Interviewer: Which surface of the target does this nanobody covers, and with which loop? The target is a DciA family protein from Burkholderiales, possibly a single domain of it.

Target sequence: MSITLKTPMNMQQAMHGSPMLAQLMRMAEETRACMAVIRPLLPAALRGAVRPGPMQDGTWCLLIAHTAAAAKLRQLAPALLAALRAKGHEVQTLRFKVQPPPDSKIQEKTRWP

Starting nanobody: EVQLVESGGGVVQPGGSLRLSCAASGFTVSGNILYWYRQAAGIERELIASISPGGSTSYVDSVKGRFTISRDNSENTMYLQMNSLRAEDTGLYYCAATVTNLRTGTTSLYWGQGTLVTVSS

Designer: It covers a helix, from Arg74 to Arg85, and the neighboring stretch from Gln92 to Phe96, which is mostly strand. The binder's CDR3 loop pairs with that stretch through backbone hydrogen bonds, while its Ile33 and Thr98 rest on the target's Pro78. Numbering runs sequentially along each chain, without an antibody scheme. Every structure and binding outcome here is computed, and nothing is measured.

Interviewer: With the starting nanobody as the baseline, what do T104S, S108V and L109F do?

Designer: The mutant ranks far lower. In the baseline, binder Thr104 makes a backbone hydrogen bond to target Arg95, Ser108 hydrogen-bonds to target Thr93, and Leu109 lies against target Leu81 and Arg85. Valine lacks serine's hydroxyl, which may matter, but the mutant has no reliable pose to help separate the substitutions.

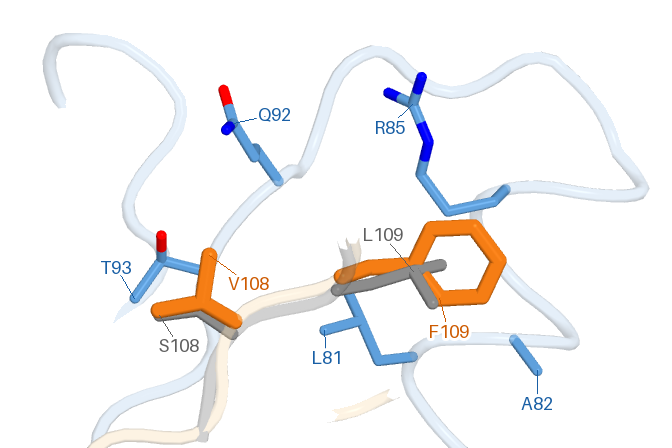
L109F and S108V near target Leu81, Arg85 and Thr93, with old side chains gray, new ones orange and target residues blue. Each close-up shows one of several predicted models, with close polar atoms joined by dashes; a bond that most other predictions lack is treated as absent in the text.

Interviewer: What about T104E with L109F?

Designer: This one comes out ahead in the prediction and becomes the baseline. Binder Phe109 keeps leucine's contacts, including the backbone bond to target Gln92, and also reaches Ala82 on the helix. Binder Glu104 retains the backbone bond to target Arg95. The broader ring plausibly covers the helix better, though the two substitutions share the result.

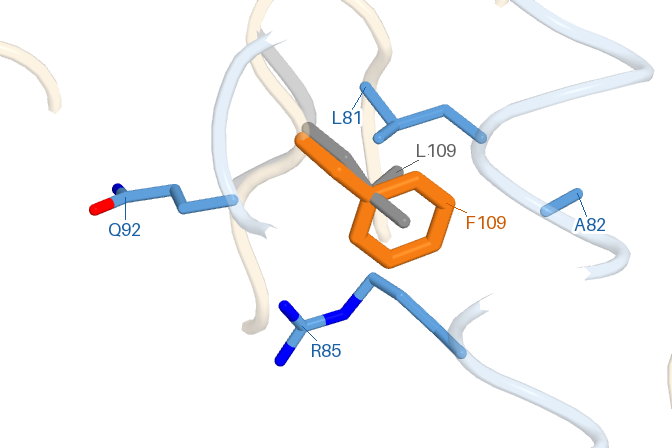
L109F beside target Leu81, Ala82, Arg85 and Gln92.

Interviewer: How do Y35Q, T106Y and S108T fare?

Designer: They fall far behind in the prediction. Originally, binder Tyr35 grazes target Pro78, Thr106 lies across target Thr93 and Arg95, and Ser108 bonds to that same threonine. Larger side chains might crowd the paired strands, or losing Tyr35 might unsettle the nanobody, but the mutant cannot be placed with confidence.

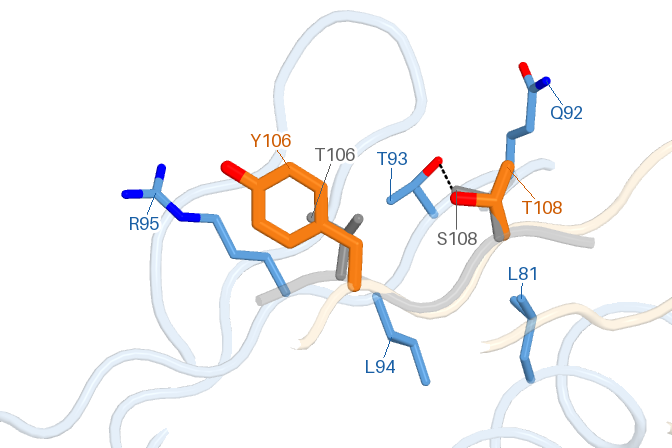
T106Y and S108T opposite target Thr93, Leu94 and Arg95.

Interviewer: And T106D with F109N?

Designer: That is expected to be a much weaker binder. Aspartate could in principle attract target Arg95, which binder Thr106 touches, but no dependable pose emerges. Asparagine is small and polar, so it probably cannot replace the ring lying over target Leu81, Ala82 and Arg85.

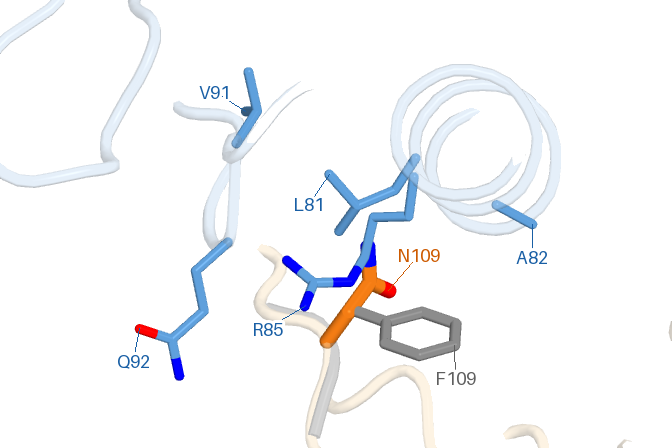
F109N overlaid on the baseline pose, near target Leu81, Ala82 and Arg85.

Interviewer: What happens with T98V and F109H?

Designer: The modelled interface deteriorates sharply. Valine removes a hydroxyl from the binder residue resting on target Pro78, and histidine offers the helix a smaller, more polar ring than phenylalanine. Either could be costly, and the new contacts are too uncertain to say which.

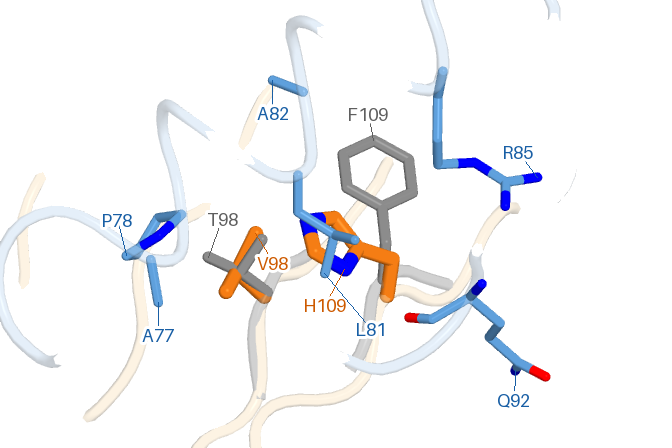
F109H and T98V overlaid on the baseline pose, near target Pro78, Leu81 and Arg85.

Interviewer: Suppose the substitutions are T106W, T107Y and S108W.

Designer: The mutant ranks much lower, with no convincing placement. Binder Thr106 and Ser108 sit against target Thr93, while Thr107 touches target Ala77 and Pro78 and pairs with the backbone of Leu94. Three consecutive aromatics may be too bulky to let the backbones meet.

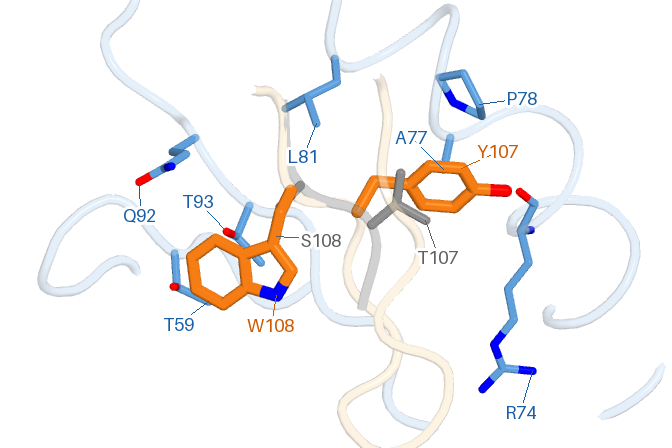
T107Y and S108W overlaid on the baseline pose, near target Ala77, Pro78 and Thr93.

Interviewer: Where do E104K, T106D and F109L land?

Designer: Far behind in the prediction. Binder Asp106 gains a salt bridge to target Arg95, but Lys104 loses its position's backbone bond and puts a positive charge near that arginine. Binder Leu109 still touches target Leu81 but gives up Ala82 and Arg85, and the binder's framework Arg45 now sits close to Arg85. The salt bridge apparently cannot offset the rest.

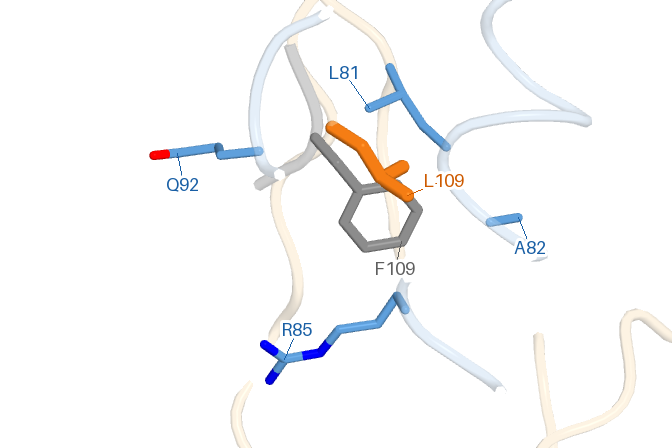
F109L next to target Leu81, Ala82, Arg85 and Gln92.

Interviewer: What follows from T98M and G105I?

Designer: A much weaker binder is expected, and its pose is unresolved. In the baseline, binder Thr98 meets target Pro78, and Gly105 pairs with the backbone of target Phe96. Isoleucine branches close to the backbone and might hinder that pairing, or the longer methionine might not fit against the proline.

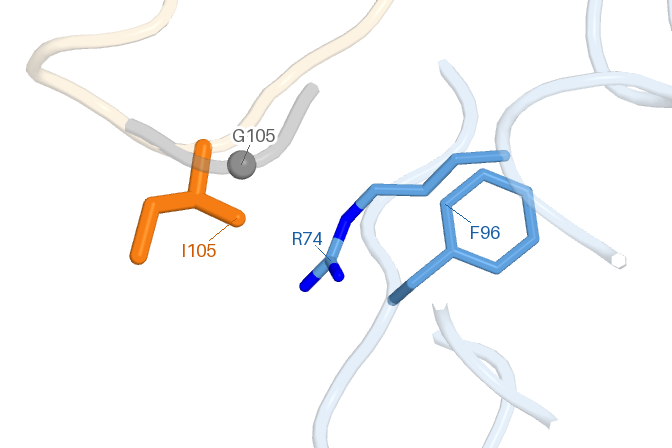
G105I overlaid on the baseline pose, near target Arg74 and Phe96.

Interviewer: How about G105N with T107V?

Designer: The modelled interface improves, and both substitutions enter the baseline. Binder Asn105 keeps the backbone pairing with target Phe96, adds packing and further hydrogen bonding to that residue, and also bonds to target Arg74. Binder Val107 preserves the contacts with target Ala77, Pro78 and Leu94 and now touches Phe96 too. An amide seems suited to those polar partners, and a methyl in place of a hydroxyl to the nonpolar patch, although neither effect is isolated.

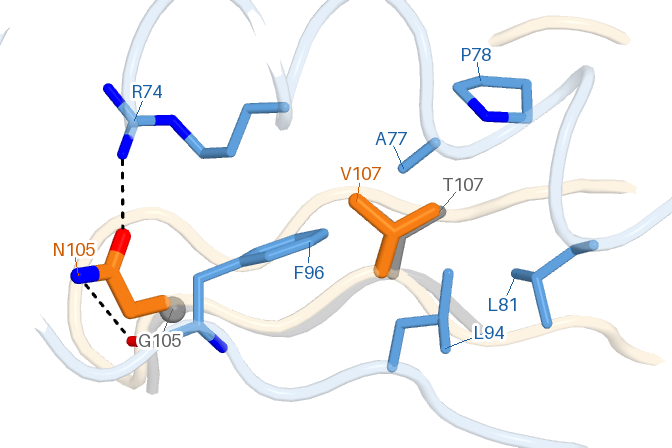
G105N and T107V among target Arg74, Ala77, Pro78, Leu94 and Phe96.

Interviewer: What do Y35P and Y110Q give?

Designer: A mutant that ranks far lower and has no trustworthy pose. Binder Tyr35 and Tyr110 only brush target Pro78 and Gln92, respectively, so direct contacts hardly explain it. Proline restricts the backbone and removes a hydrogen-bond donor, which could disturb the nanobody's fold.

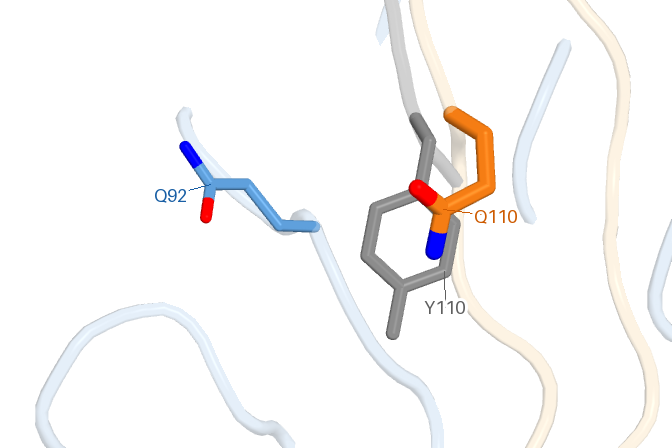
Y110Q beside target Gln92.

Interviewer: And G31S, E104R and F109W together?

Designer: That mutant is expected to be a stronger binder, and it becomes the baseline. Beforehand, binder Phe109 leans only on Arg85 of the target helix. Tryptophan adds Ala82 and keeps the backbone bonding to target Gln92. Binder position 31 has no persistent contact either way, and position 104 just skims target Arg95 whichever charge it carries. The larger ring is the visible difference, but it need not be the cause.

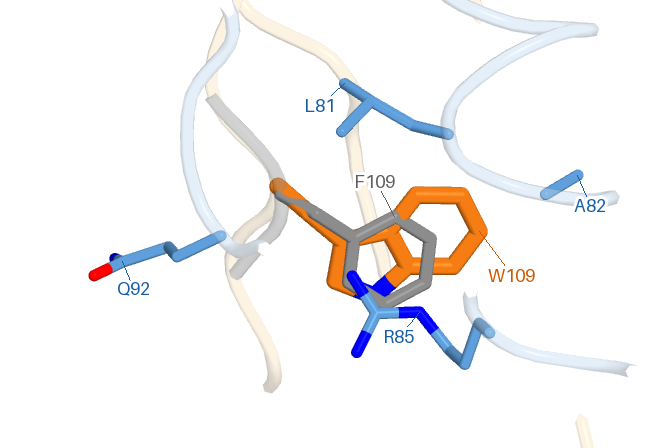
F109W against target Leu81, Ala82, Arg85 and Gln92.

Interviewer: What is the effect of S31G, N32A and W109F?

Designer: The mutant ranks higher, so all three carry forward. Binder Phe109 holds on to target Arg85 and Gln92 while giving up Ala82, and binder positions 31 and 32 make no lasting target contact before or after. The contacts don't explain the gain. An indirect effect through CDR1 is possible, so this doesn't establish that phenylalanine beats tryptophan.

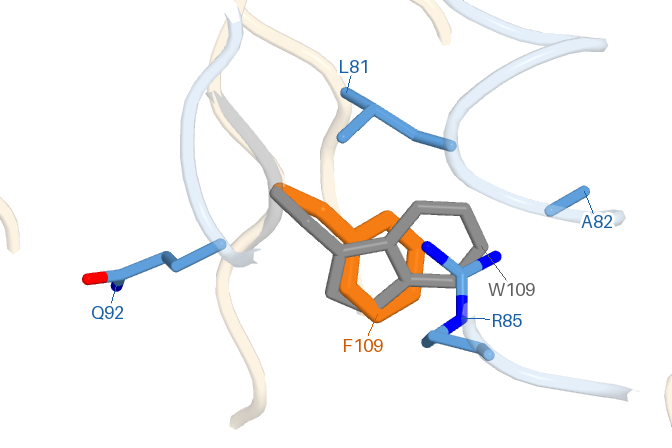
W109F against target Leu81, Ala82, Arg85 and Gln92.

Interviewer: How does a mutant with T98V, S108F and F109R compare?

Designer: It comes out far behind in the prediction, without a settled pose. Binder position 108 loses the hydroxyl suited to target Thr93, and position 109 brings a positive charge to where the ring meets target Arg85. Both look unfavorable, and valine beside target Pro78 may contribute as well.

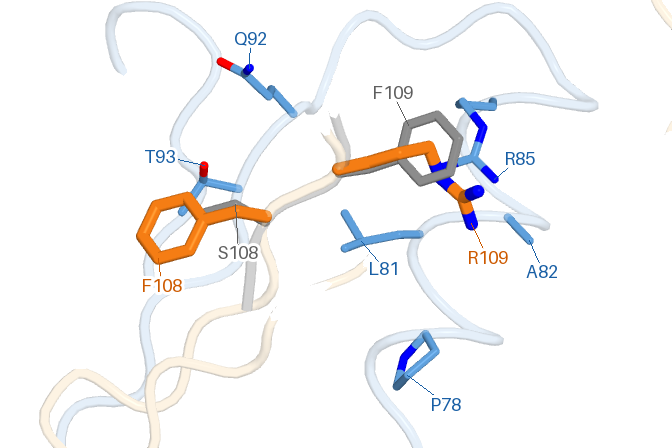
F109R and S108F overlaid on the baseline pose, near target Leu81, Arg85 and Thr93.

Interviewer: What about L102I, N105S and F109G?

Designer: The modelled interface deteriorates greatly. The baseline's Leu102 rests against target Arg74, a contact isoleucine loses. Binder Ser105 keeps asparagine's hydrogen bonds but not its packing against target Phe96, and Gly109 retains only backbone pairing with target Gln92. Binder Ile33 also leaves target Pro78, while the binder's Trp111 touches target Arg85 and its Arg45 comes near that like charge. With most hydrogen bonds surviving, lost packing is a likely explanation.

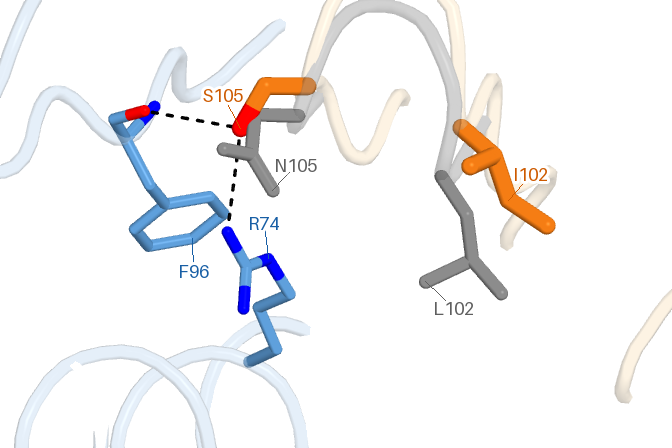
N105S and L102I near target Arg74 and Phe96.

Interviewer: Where do A32L, L102T and F109L leave the design?

Designer: It ranks much lower. Binder Leu32, like alanine, has no regular target contact, and Thr102 lets go of target Arg74. Binder Leu109 touches target Leu81 and Ala82 instead of Arg85, which again has the binder's Arg45 and Trp111 beside it. Binder Tyr37 gains target Ala82, but Ile33 loses target Pro78. The new contacts seem a poor exchange for the old.

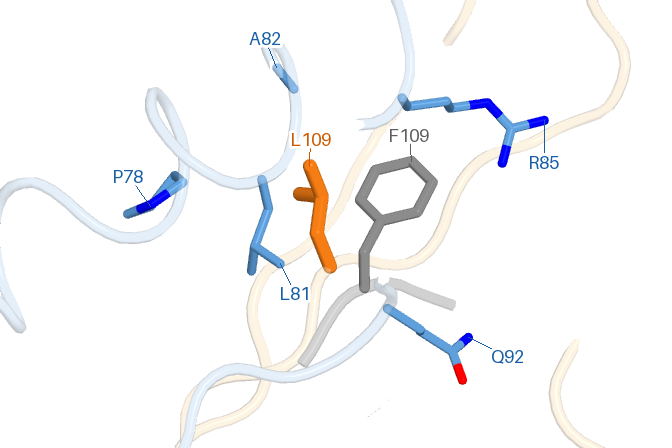
F109L among target Pro78, Leu81, Ala82, Arg85 and Gln92.

Interviewer: And T106S with F109L?

Designer: This is expected to be a weaker binder, so the baseline stands. Binder Ser106, lacking threonine's methyl, keeps target Arg95 but loses Thr93. Binder Leu109 again trades target Arg85 for Leu81 and Ala82, with the binder's Arg45 and Trp111 close to that arginine. The recurring pattern suggests that an aromatic ring at 109 helps keep the two positive charges apart.

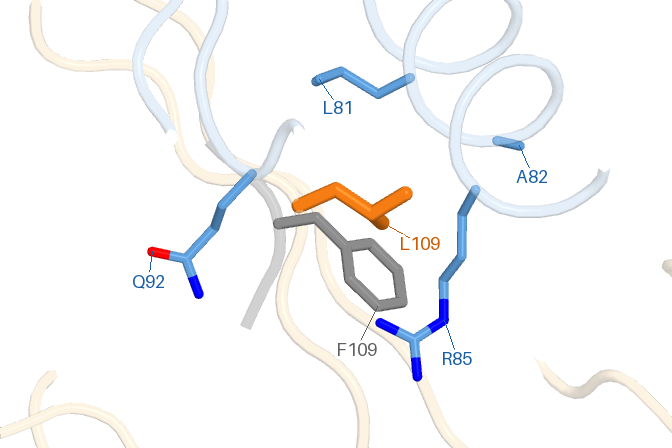
F109L beside target Leu81, Ala82, Arg85 and Gln92.

Interviewer: Which design ranks highest overall?

Designer: The current baseline, which is expected to be a far stronger binder than the starting nanobody. It carries N32A, T104R, G105N, T107V and L109F.

Its sequence: EVQLVESGGGVVQPGGSLRLSCAASGFTVSGAILYWYRQAAGIERELIASISPGGSTSYVDSVKGRFTISRDNSENTMYLQMNSLRAEDTGLYYCAATVTNLRRNTVSFYWGQGTLVTVSS

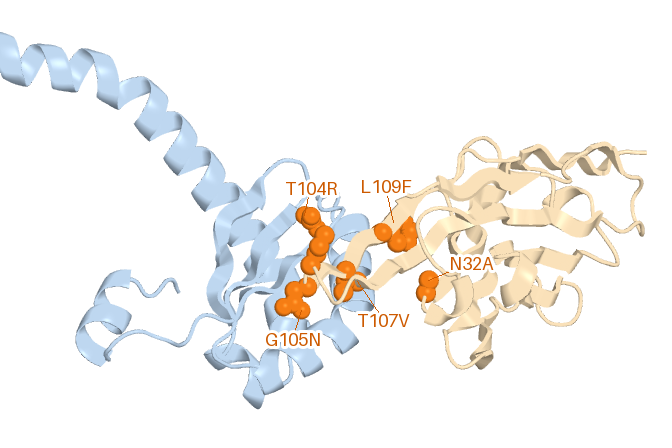
The whole complex, with the target pale blue, the binder pale orange and side chains that differ from the start as orange spheres.

Interviewer: So what does this target want from a binder?

Designer: The predictions favor a CDR3 whose positions 105, 107 and 109 pair with the backbone of target Phe96, Leu94 and Gln92. At binder 105 they favor asparagine, which both bonds to target Arg74 and lies against Phe96. At 107 they favor a compact nonpolar side chain, valine, and at 109 phenylalanine or tryptophan against target Arg85. In between, the binder's small, hydroxyl-bearing Thr106 and Ser108 suit the target strand around Thr93. Binder Leu102 on target Arg74, and binder Ile33 and Thr98 on target Pro78, complete the interface, while position 104 accepts either charge.

Mutants rank lower when they crowd binder positions 106 to 108, replace Tyr35, Thr98 or Leu102, or exchange the ring at 109 for something small, aliphatic, polar or positively charged. Because every mutant combines substitutions, these preferences are inferred from patterns across the predictions.